Target, a GNAT family N-acetyltransferase from Yersiniaceae: MSEPCFIETRPDDPRVATLMAALSRECRARYGLASGDRNPVPLSRFQVPEGGFILQLLDGEPVAMGAYTRYDQDTAELDYVWTRADQRRQGLALRMVAELERRAREEGYKQAIITTGCRQPEAISLCLSLGYTPLFDVHADPARYAEPPYDGHLSFVKWLVALTAVRRRVLKAS

Starting minibinder: MSKKEELLEAYTKLLKSGKYTFREIHRLVQPLPGMPEGMPSSLSDEKKIKALSKVLDKVSDEDIEKILKKLKEAVEKIQ

Predicted structure:
């Protein structure tokens, strides 16, 4: 019985382009035209030395992806976490985020940041279930975050190192 | 040129310089009530600038000048 496996790849992999096209089509279909508000950030940032691009393959077929790159010296930014629709509800997104966190931790990052849309309740729930801390008021009506300065983007952070290690560093500095 | 316009010009220079990560630039305008603590680095420069501009509309001239000083110091280090 096959299980999806992780492989590291480069952003210029044709399999990445295939999944990116599927992501784009889904965003148009589910949320209307995605605003053209994303900076055309070069995918080349999502590879060594600052980051990585990961695929999940099932019987050689790419079924999910995720990536990370440097947000700052201590923080990795996770992005492009996406699972093909027919492979959902099997924990693949949870496993992808965990794999990205593991890889980012091994590269020396101490925190991860994830940003999702304010109208994506599944992604919001995933971040919370994975132990991410929201950088916005969870008690406010999420619809208010559709406007500037948030423009529909909600960010979450998580420590990739044990809280005990973080507290020891703070206590030594004092 | 107004202090707000000077601030936004300096912010734009930092965004376009490639010298700083977005988080480093974002921290230079913090704390600023109403400004998101985190923003995606892939958000367009136009959206980042618009977000800051909207927040600055409700900020005192004194606080604008404090932020402007920090941004100008960072711009000087580009050279």
């Amino acid at each position: 019985m096959s299980e999806p496996c992780f492989i590291e790849t480069r952003p210029d992999d044709p399999r990445v382009a295939t999944l990116m096209a599927a992501l784009s089509r889904e965003c148009r279909a589910r949320y209307g035209l995605a605003s053209g508000d994303r900076n055309p950030v070069p995918l080349s940032r999502f590879q060594v030395p600052e980051g990585g691009f990961i695929l999940q393959l099932l019987d050689g077929e790419p079924v999910a992806m995720g990536a990370y790159t440097r947000y700052d010296q201590d923080t990795a930014e996770l992005d492009y976490v996406w699972t093909r629709a027919d492979q959902r509800r099997q924990g693949l997104a949870l496993r992808m985020v965990a794999e990205l966190e593991r890889r980012a931790r091994e590269e020396g990052y101490k925190q991860a940041i994830i940003t999702t849309g304010c109208r994506q309740p599944e992604a919001i729930s995933l971040c919370l279930s994975l132990g991410y801390t929201p950088l916005f008021d969870v008690h406010a009506d999420p619809a208010r975050y559709a406007e500037p300065p948030y423009d529909g983007h909600l960010s979450f952070v998580k420590w990739l190192v044990a809280l005990t290690a973080v507290r020891r560093r703070v206590l030594k500095a004092s | 040129m107004s202090k707000k316009e000077e601030l936004l010009e300096a912010y734009t220079k930092l965004l376009k310089s490639g010298k700083y990560t977005f988080r480093e630039i974002h921290r230079l305008v913090q704390p600023l009530p109403g400004m998101p603590e985190g923003m995606p680095s892939s958000l367009s420069d136009e959206k980042k600038i618009k977000a800051l501009s909207k927040v600055l509309d409700k900020v005192s001239d004194e606080d604008i000048e404090k932020i402007l000083k920090k941004l100008k110091e960072a711009v000087e280090k580009i050279q």

All structures, and all verdicts on whether a change strengthens, weakens or preserves binding, are computed rather than measured.

## Variant 1

Computationally, the binder carrying T21R+F22Y+S44Y binds far less well than the starting design, which remains the incumbent. Binder T21 and F22, at the start of helix 2, only graze target D72 and Y71, and loop residue S44 skims target D37–N39. The variant cannot be placed reliably on the target, so its contacts are unknown. All three side chains grow, which may cause crowding.

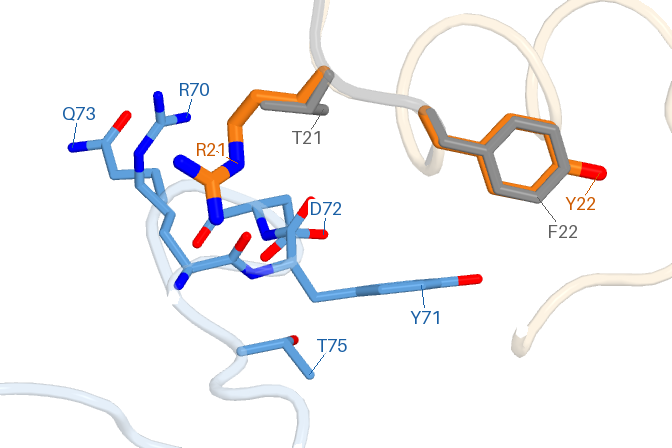
T21R and F22Y are overlaid on the incumbent's pose near target R70, Y71 and D72, with old side chains gray, new ones orange and target residues blue. Each close-up shows one of several predicted models, with close polar atoms joined by dashes; some don't hold up in repeat predictions, and the text doesn't count them.

## Variant 2

The complex with the R23K+P40Y+S44A variant is predicted to be much weaker than the incumbent's. Binder R23 in helix 2 lies against target Y71, forms a salt bridge with D72 and hydrogen-bonds to T75 and Q111. Binder loop residue P40 rests on target T115 and H153. No dependable binding mode emerges. Lysine keeps the charge but lacks arginine's broad hydrogen-bonding group, and tyrosine removes proline's backbone constraint; either could contribute.

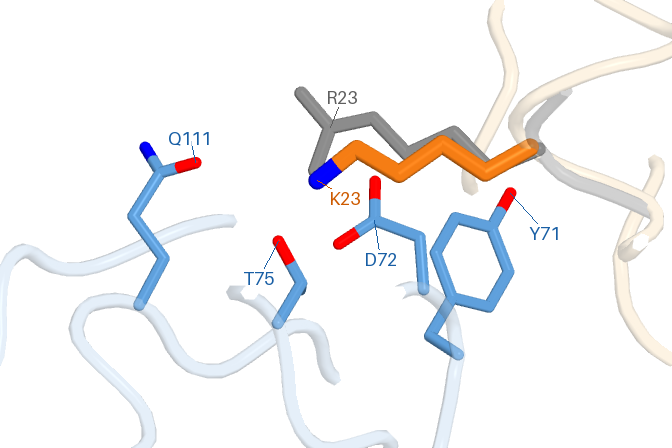
R23K is superimposed on the incumbent's pose beside target Y71, D72, T75 and Q111.

## Variant 3

In the model, S41L+L43T+S44D appears strongly unfavorable to binding. Binder loop residue S41 contacts target Y71 and hydrogen-bonds to E77 through both backbone and side chain, whereas binder L43 and S44 make only glancing contact. The variant's position is unresolved. Leucine cannot replace the serine hydroxyl, and the new aspartate may be repelled by target D37.

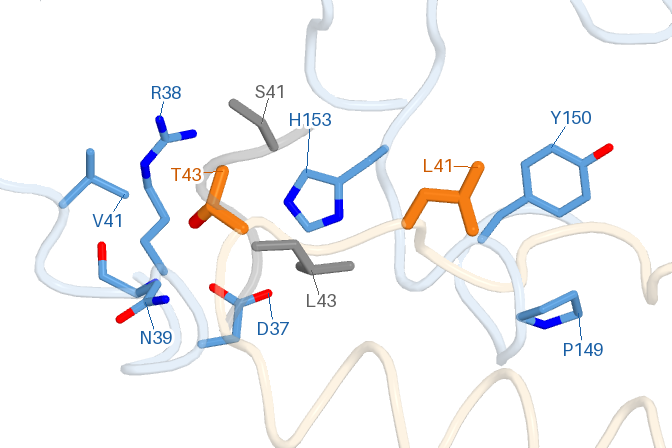
S41L and L43T are laid onto the incumbent's pose near target D37, R38, N39 and H153.

## Variant 4

Predicted binding of the S41A+L43S+K47L variant is severely impaired. In the incumbent, K47 of helix 3 lies against target D37 and forms a salt bridge with D151. Leucine removes that charge, while alanine removes the hydroxyl that bonds to target E77. Losing these polar partners is a plausible cause, though no trustworthy structure is available to confirm it.

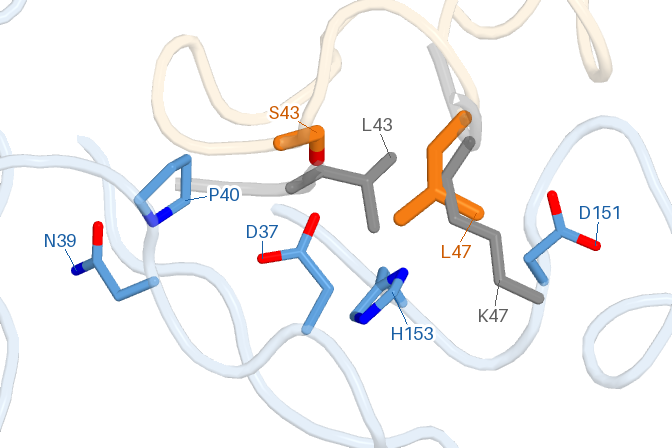
K47L and L43S are shown with target D37, N39, D151 and H153.

## Variant 5

For Q30A+P40F+S42N, the prediction is a large reduction in binding. Binder Q30 has no persistent target contact, but loop residue S42 hydrogen-bonds to target R38, pairs backbones with N39 and touches V41. The variant finds no clear docking position. Larger side chains at binder positions 40 and 42 may disturb a loop that lies close to the target.

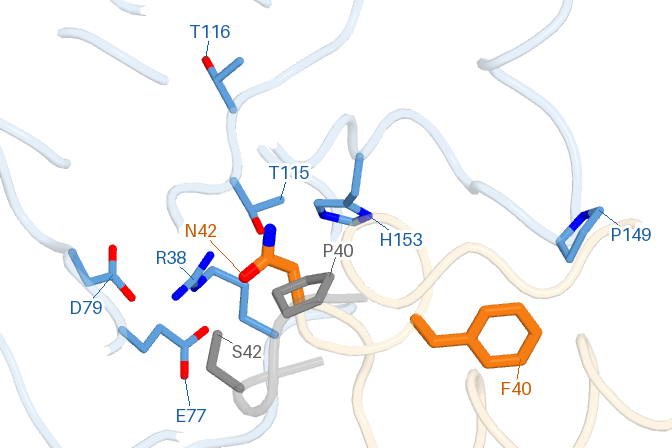
S42N and P40F are overlaid on the incumbent's pose among target R38, E77, T115 and H153.

## Variant 6

With T21V+M39V+P40Q, computed affinity is greatly diminished versus the incumbent. Binder M39 hydrogen-bonds to target Y71 through its backbone, which valine could in principle still do, but the new contacts cannot be established. A β-branched residue followed by the loss of proline might reshape the loop where it meets target T115 and H153.

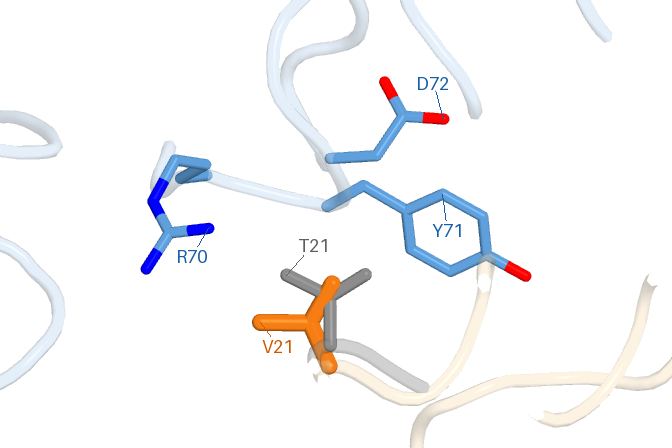
T21V is superimposed on the incumbent's pose next to target R70, Y71 and D72.

## Variant 7

Computationally, the binder carrying R23Y+G34M+D45G compares very unfavorably with the incumbent. Binder G34 in the loop brushes target P149 and Y150, and binder D45 in helix 3 scarcely reaches target N39. The variant's placement is uncertain. Tyrosine retains bulk at position 23 without the charge that pairs with target D72, and removing one glycine while adding another may alter backbone flexibility.

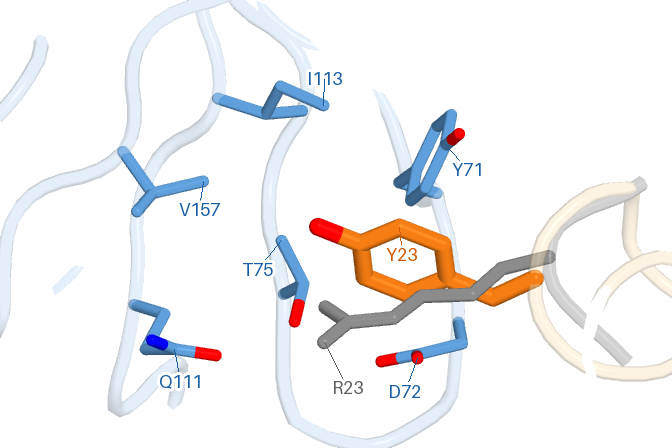
R23Y is laid onto the incumbent's pose near target Y71, D72, T75 and Q111.

## Variant 8

The M35F+D63E+I78L variant is predicted to form a tighter complex than the incumbent. Binder position 35 lies in the loop and positions 63 and 78 in helix 4. None holds a lasting target contact before or after substitution, so the contacts do not explain the gain. These conservative changes might act through the binder's own packing or helix stability. All three are carried forward in the new incumbent.

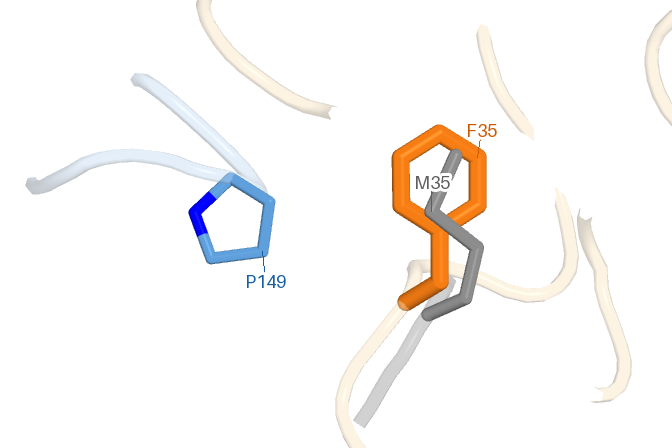
M35F is shown with target P149.

## Variant 9

When placed in the incumbent, P36D+S41D+K54E seems highly unfavorable to modelled binding. Binder P36 sits against target P149 and Y150, and binder K54 in helix 3 against target P148. No reliable complex is obtained. Aspartate is a poor match for those proline and tyrosine rings, and at position 41 it would put a negative charge beside target E77, where serine donates a hydrogen bond.

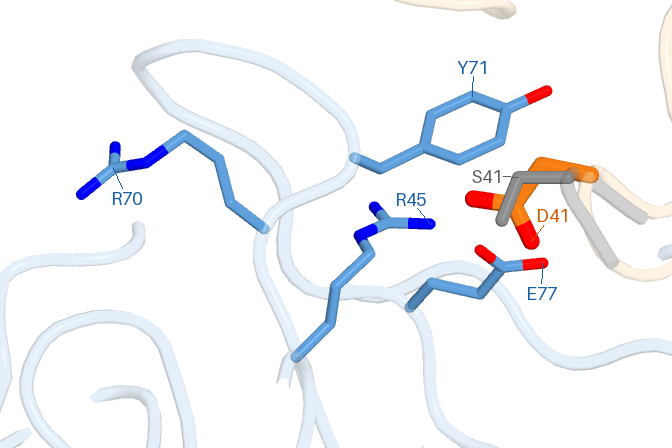
S41D is overlaid on the incumbent's pose beside target R45, R70, Y71 and E77.

## Variant 10

In terms of expected binding, the F35L+E37N+P40H variant is greatly impaired. Binder E37 leans on target L135 in the incumbent, and the shorter asparagine may not reach it, although the new arrangement is undetermined. Histidine joins tyrosine, phenylalanine and glutamine as replacements for binder P40 that accompany large losses. This suggests that proline's compact, rigid ring suits target T115 and H153, but none of these variants isolates it.

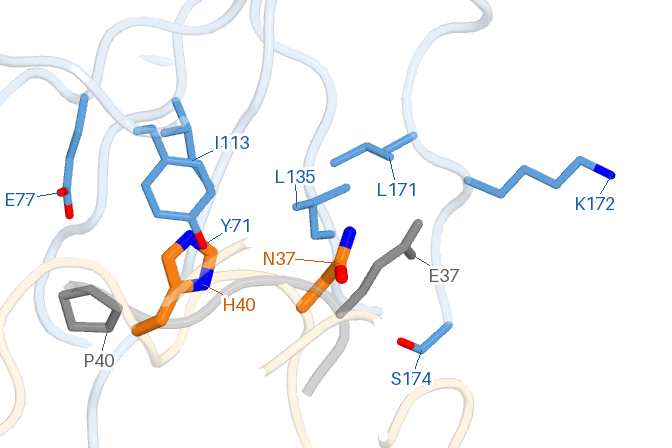
E37N and P40H are superimposed on the incumbent's pose near target Y71, E77, I113 and L135.

## Variant 11

The predicted call on E37R+S44D+E63Q is sharply reduced binding. In the incumbent, E37 contacts target L135, S44 now rests on target N39, and E63 has no stable partner on the target. With no credible pose for the variant, the cause remains open. The charge reversal at position 37 may matter, as may an aspartate near target D37, a feature shared with variant 3.

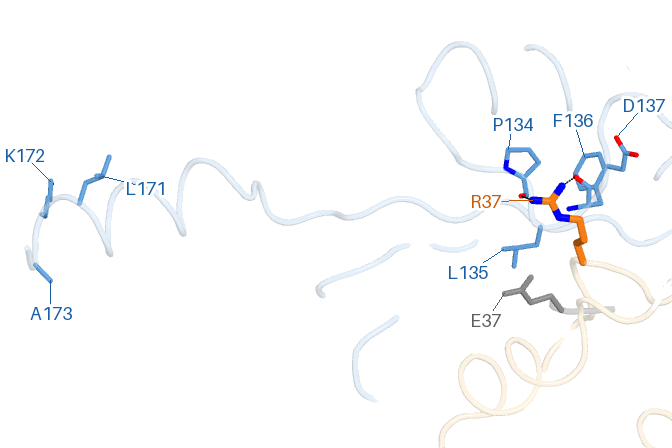
E37R is shown with target P134, L135, F136 and D137.

## Variant 12

Predicted affinity for F22L+R23K+P36A falls far below the incumbent's. Binder F22 only grazes target Y71, but binder R23 pairs with target D72, and binder P36 covers target P149 and Y150. The model gives no firm placement. Alanine offers less nonpolar surface and less rigidity than proline, and lysine may not reproduce arginine's geometry, but the effects cannot be separated.

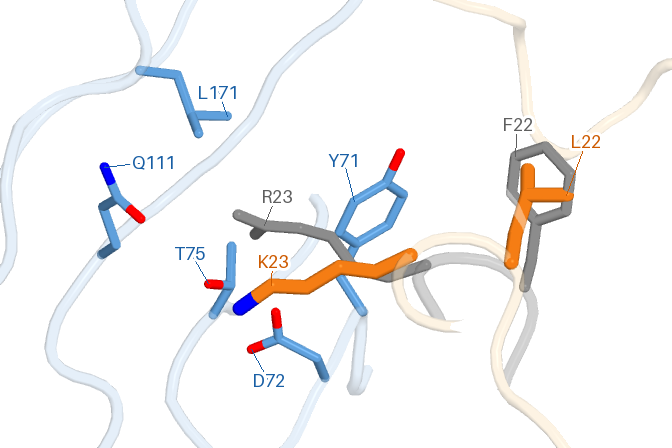
R23K and F22L are laid onto the incumbent's pose by target Y71, D72, T75 and Q111.

## Variant 13

Computationally, the binder carrying R23G+H26N+L43M binds far more favorably than the incumbent. Binder position 23 gives up its side-chain packing and its salt bridge with target D72, and the glycine instead forms a backbone-to-backbone hydrogen bond with target Y71. The pose shifts: binder T21 now lies against target R70 and hydrogen-bonds to the Y71 backbone, while binder E24 gains a salt bridge with target R70. Removing the long side chain plausibly lets helix 2 approach this target strand more closely.

In the loop, binder M43 keeps leucine's contact with target H153 and also reaches D151, as its longer, flexible chain might allow. Binder N26, like the histidine before it, hardly meets target Y71, and binder S42 loses contact with target V41. No single substitution can be credited, and all three pass into the new incumbent.

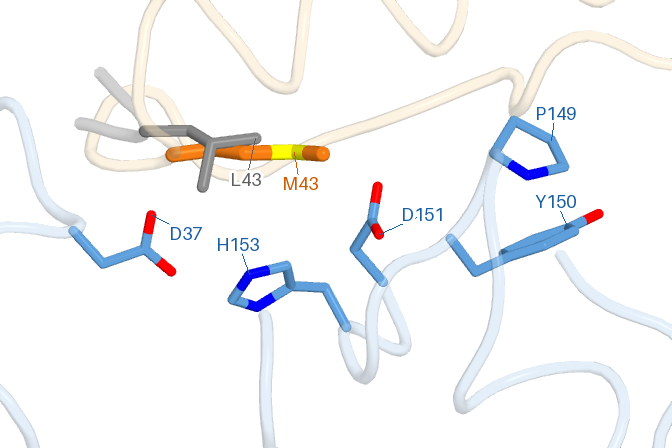
L43M is shown with target D37, P149, Y150, D151 and H153.

## Variant 14

The modelled complex with the R27I+E37V+M39L variant is about as tight as the incumbent's. Binder I27 in helix 2 still contacts target D72, V37 still meets target L135, and L39 keeps the backbone hydrogen bond to target Y71. These contacts apparently do not need the original side chains. Elsewhere, binder N26 gains a hydrogen bond to target Y71, while binder M43, S44 and D45 lose their contacts with target D151, R38 and N39, respectively. The substitutions are not retained.

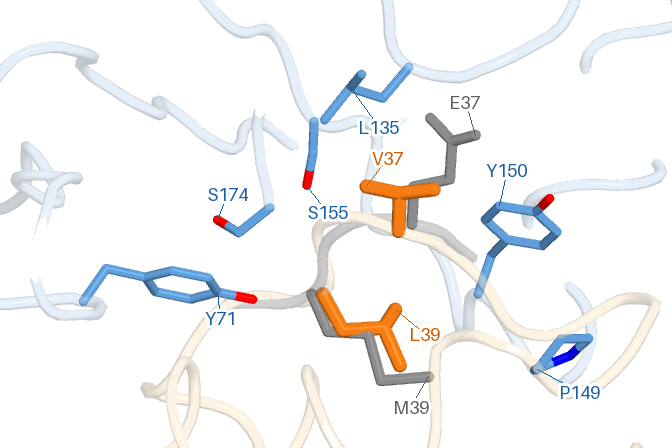
M39L and E37V are shown with target Y71, L135, Y150 and S155.

## Variant 15

Introducing F22P+S42F+A51S appears unfavorable to predicted binding. Binder F22 lies against target Y71 in the incumbent, whereas proline only brushes target R45. Binder F42 keeps the backbone pairing with target N39 but trades the hydrogen bond to R38 for packing against R38, T115 and H153. Binder S51 contacts target P149 as alanine does.

Binder R27, M43 and S44 also lose their packing with target D72, D151 and R38, respectively. The new ring at position 42 seemingly does not offset these losses, and the incumbent stands.

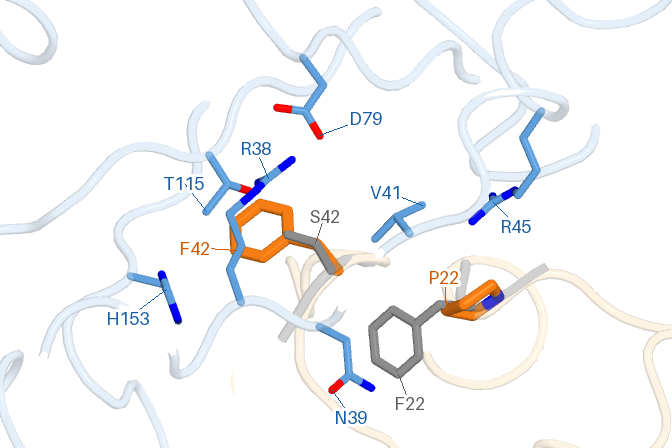
S42F and F22P are shown with target R38, N39, R45, T115 and H153.

## Variant 16

Computed binding of the E24D+S42A+K47E variant is heavily impaired. Binder D24 preserves the salt bridge with target R70 and the backbone bond with Y71, but no longer contacts D72. Binder A42 loses the hydrogen bonds to target R38 and N39. At binder position 47, a lysine with only marginal contact becomes a glutamate close to target D151. Binder E37 and S44 also disengage from target L135 and R38. Lost hydrogen bonds and like-charge repulsion probably both contribute.

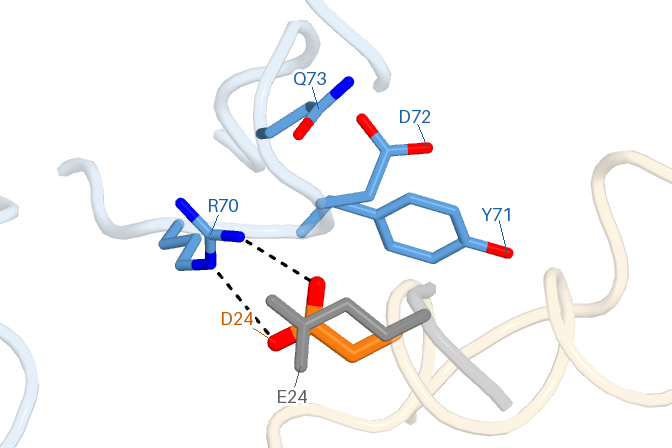
E24D is shown with target R70, Y71, D72 and Q73.

## Variant 17

For T21S+G23R+S42K, the prediction is a steep drop in binding. In the incumbent, T21 and G23 hydrogen-bond to the backbone of target Y71, and S42 bonds to target R38 and N39. The variant has no well-defined position on the target. Restoring arginine may block the close approach of helix 2, serine lacks threonine's methyl group for packing against target R70, and lysine would bring positive charge toward target R38.

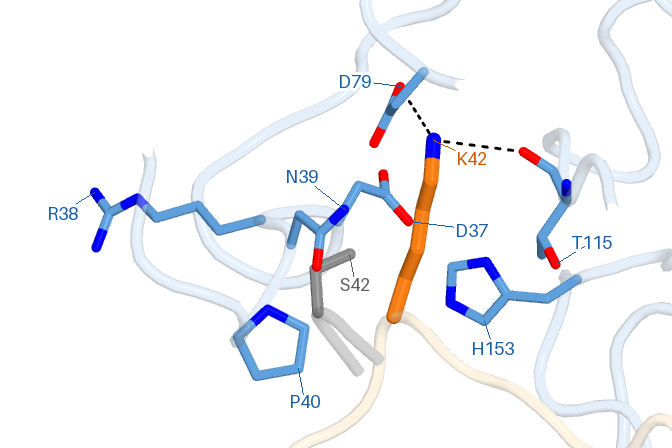
S42K is shown with target D37, R38, N39, D79 and H153.

## Final design

The best design is variant 13, which carries R23G+H26N+M35F+L43M+D63E+I78L relative to the start. It is predicted to bind far better than the starting design, and its interface is modelled with confidence.

Final sequence: MSKKEELLEAYTKLLKSGKYTFGEINRLVQPLPGFPEGMPSSMSDEKKIKALSKVLDKVSDEEIEKILKKLKEAVEKLQ

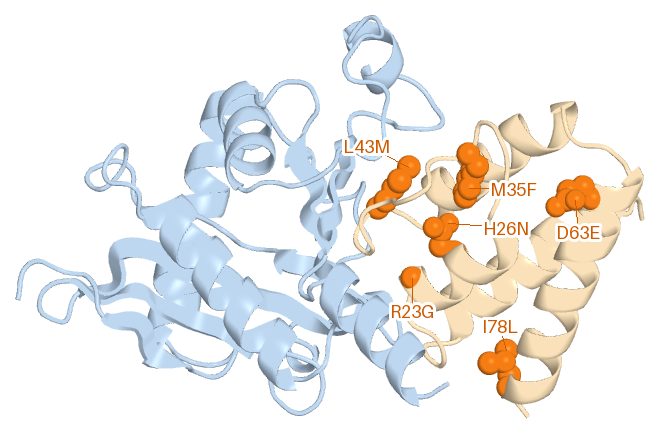
The whole final complex is shown with the target pale blue, the binder pale orange and the side chains that differ from the start as orange spheres.

## What the target favors

Because every variant combines substitutions, preferences at single positions are inferences. At the start of helix 2, the predictions favor a close fit to the target strand R70–D72. Binder G23 pairs with the backbone of target Y71, flanked by a hydrogen-bonding threonine at 21, an aromatic ring at 22 and a glutamate at 24 opposite target R70.

In the binder loop, they favor proline at 36 against target P149 and Y150, and proline at 40 against target T115 and H153. Small hydroxyl side chains suit position 41, for target E77, and position 42, for target R38 and N39. A flexible methionine at 43 spans target D151 and H153. Binder G38 and M39 contribute backbone hydrogen bonds to target S155 and Y71, and binder S44, D45 and A51 add contacts with target R38, N39 and P149. Binder positions 27, 37 and 39 tolerate aliphatic replacements.

The predictions disfavor variants that put a large side chain at binder position 23, replace either of those prolines, or remove the serines at 41 and 42. They also argue against acidic residues at binder positions 41, 44 and 47, which lie near target E77, D37 and D151.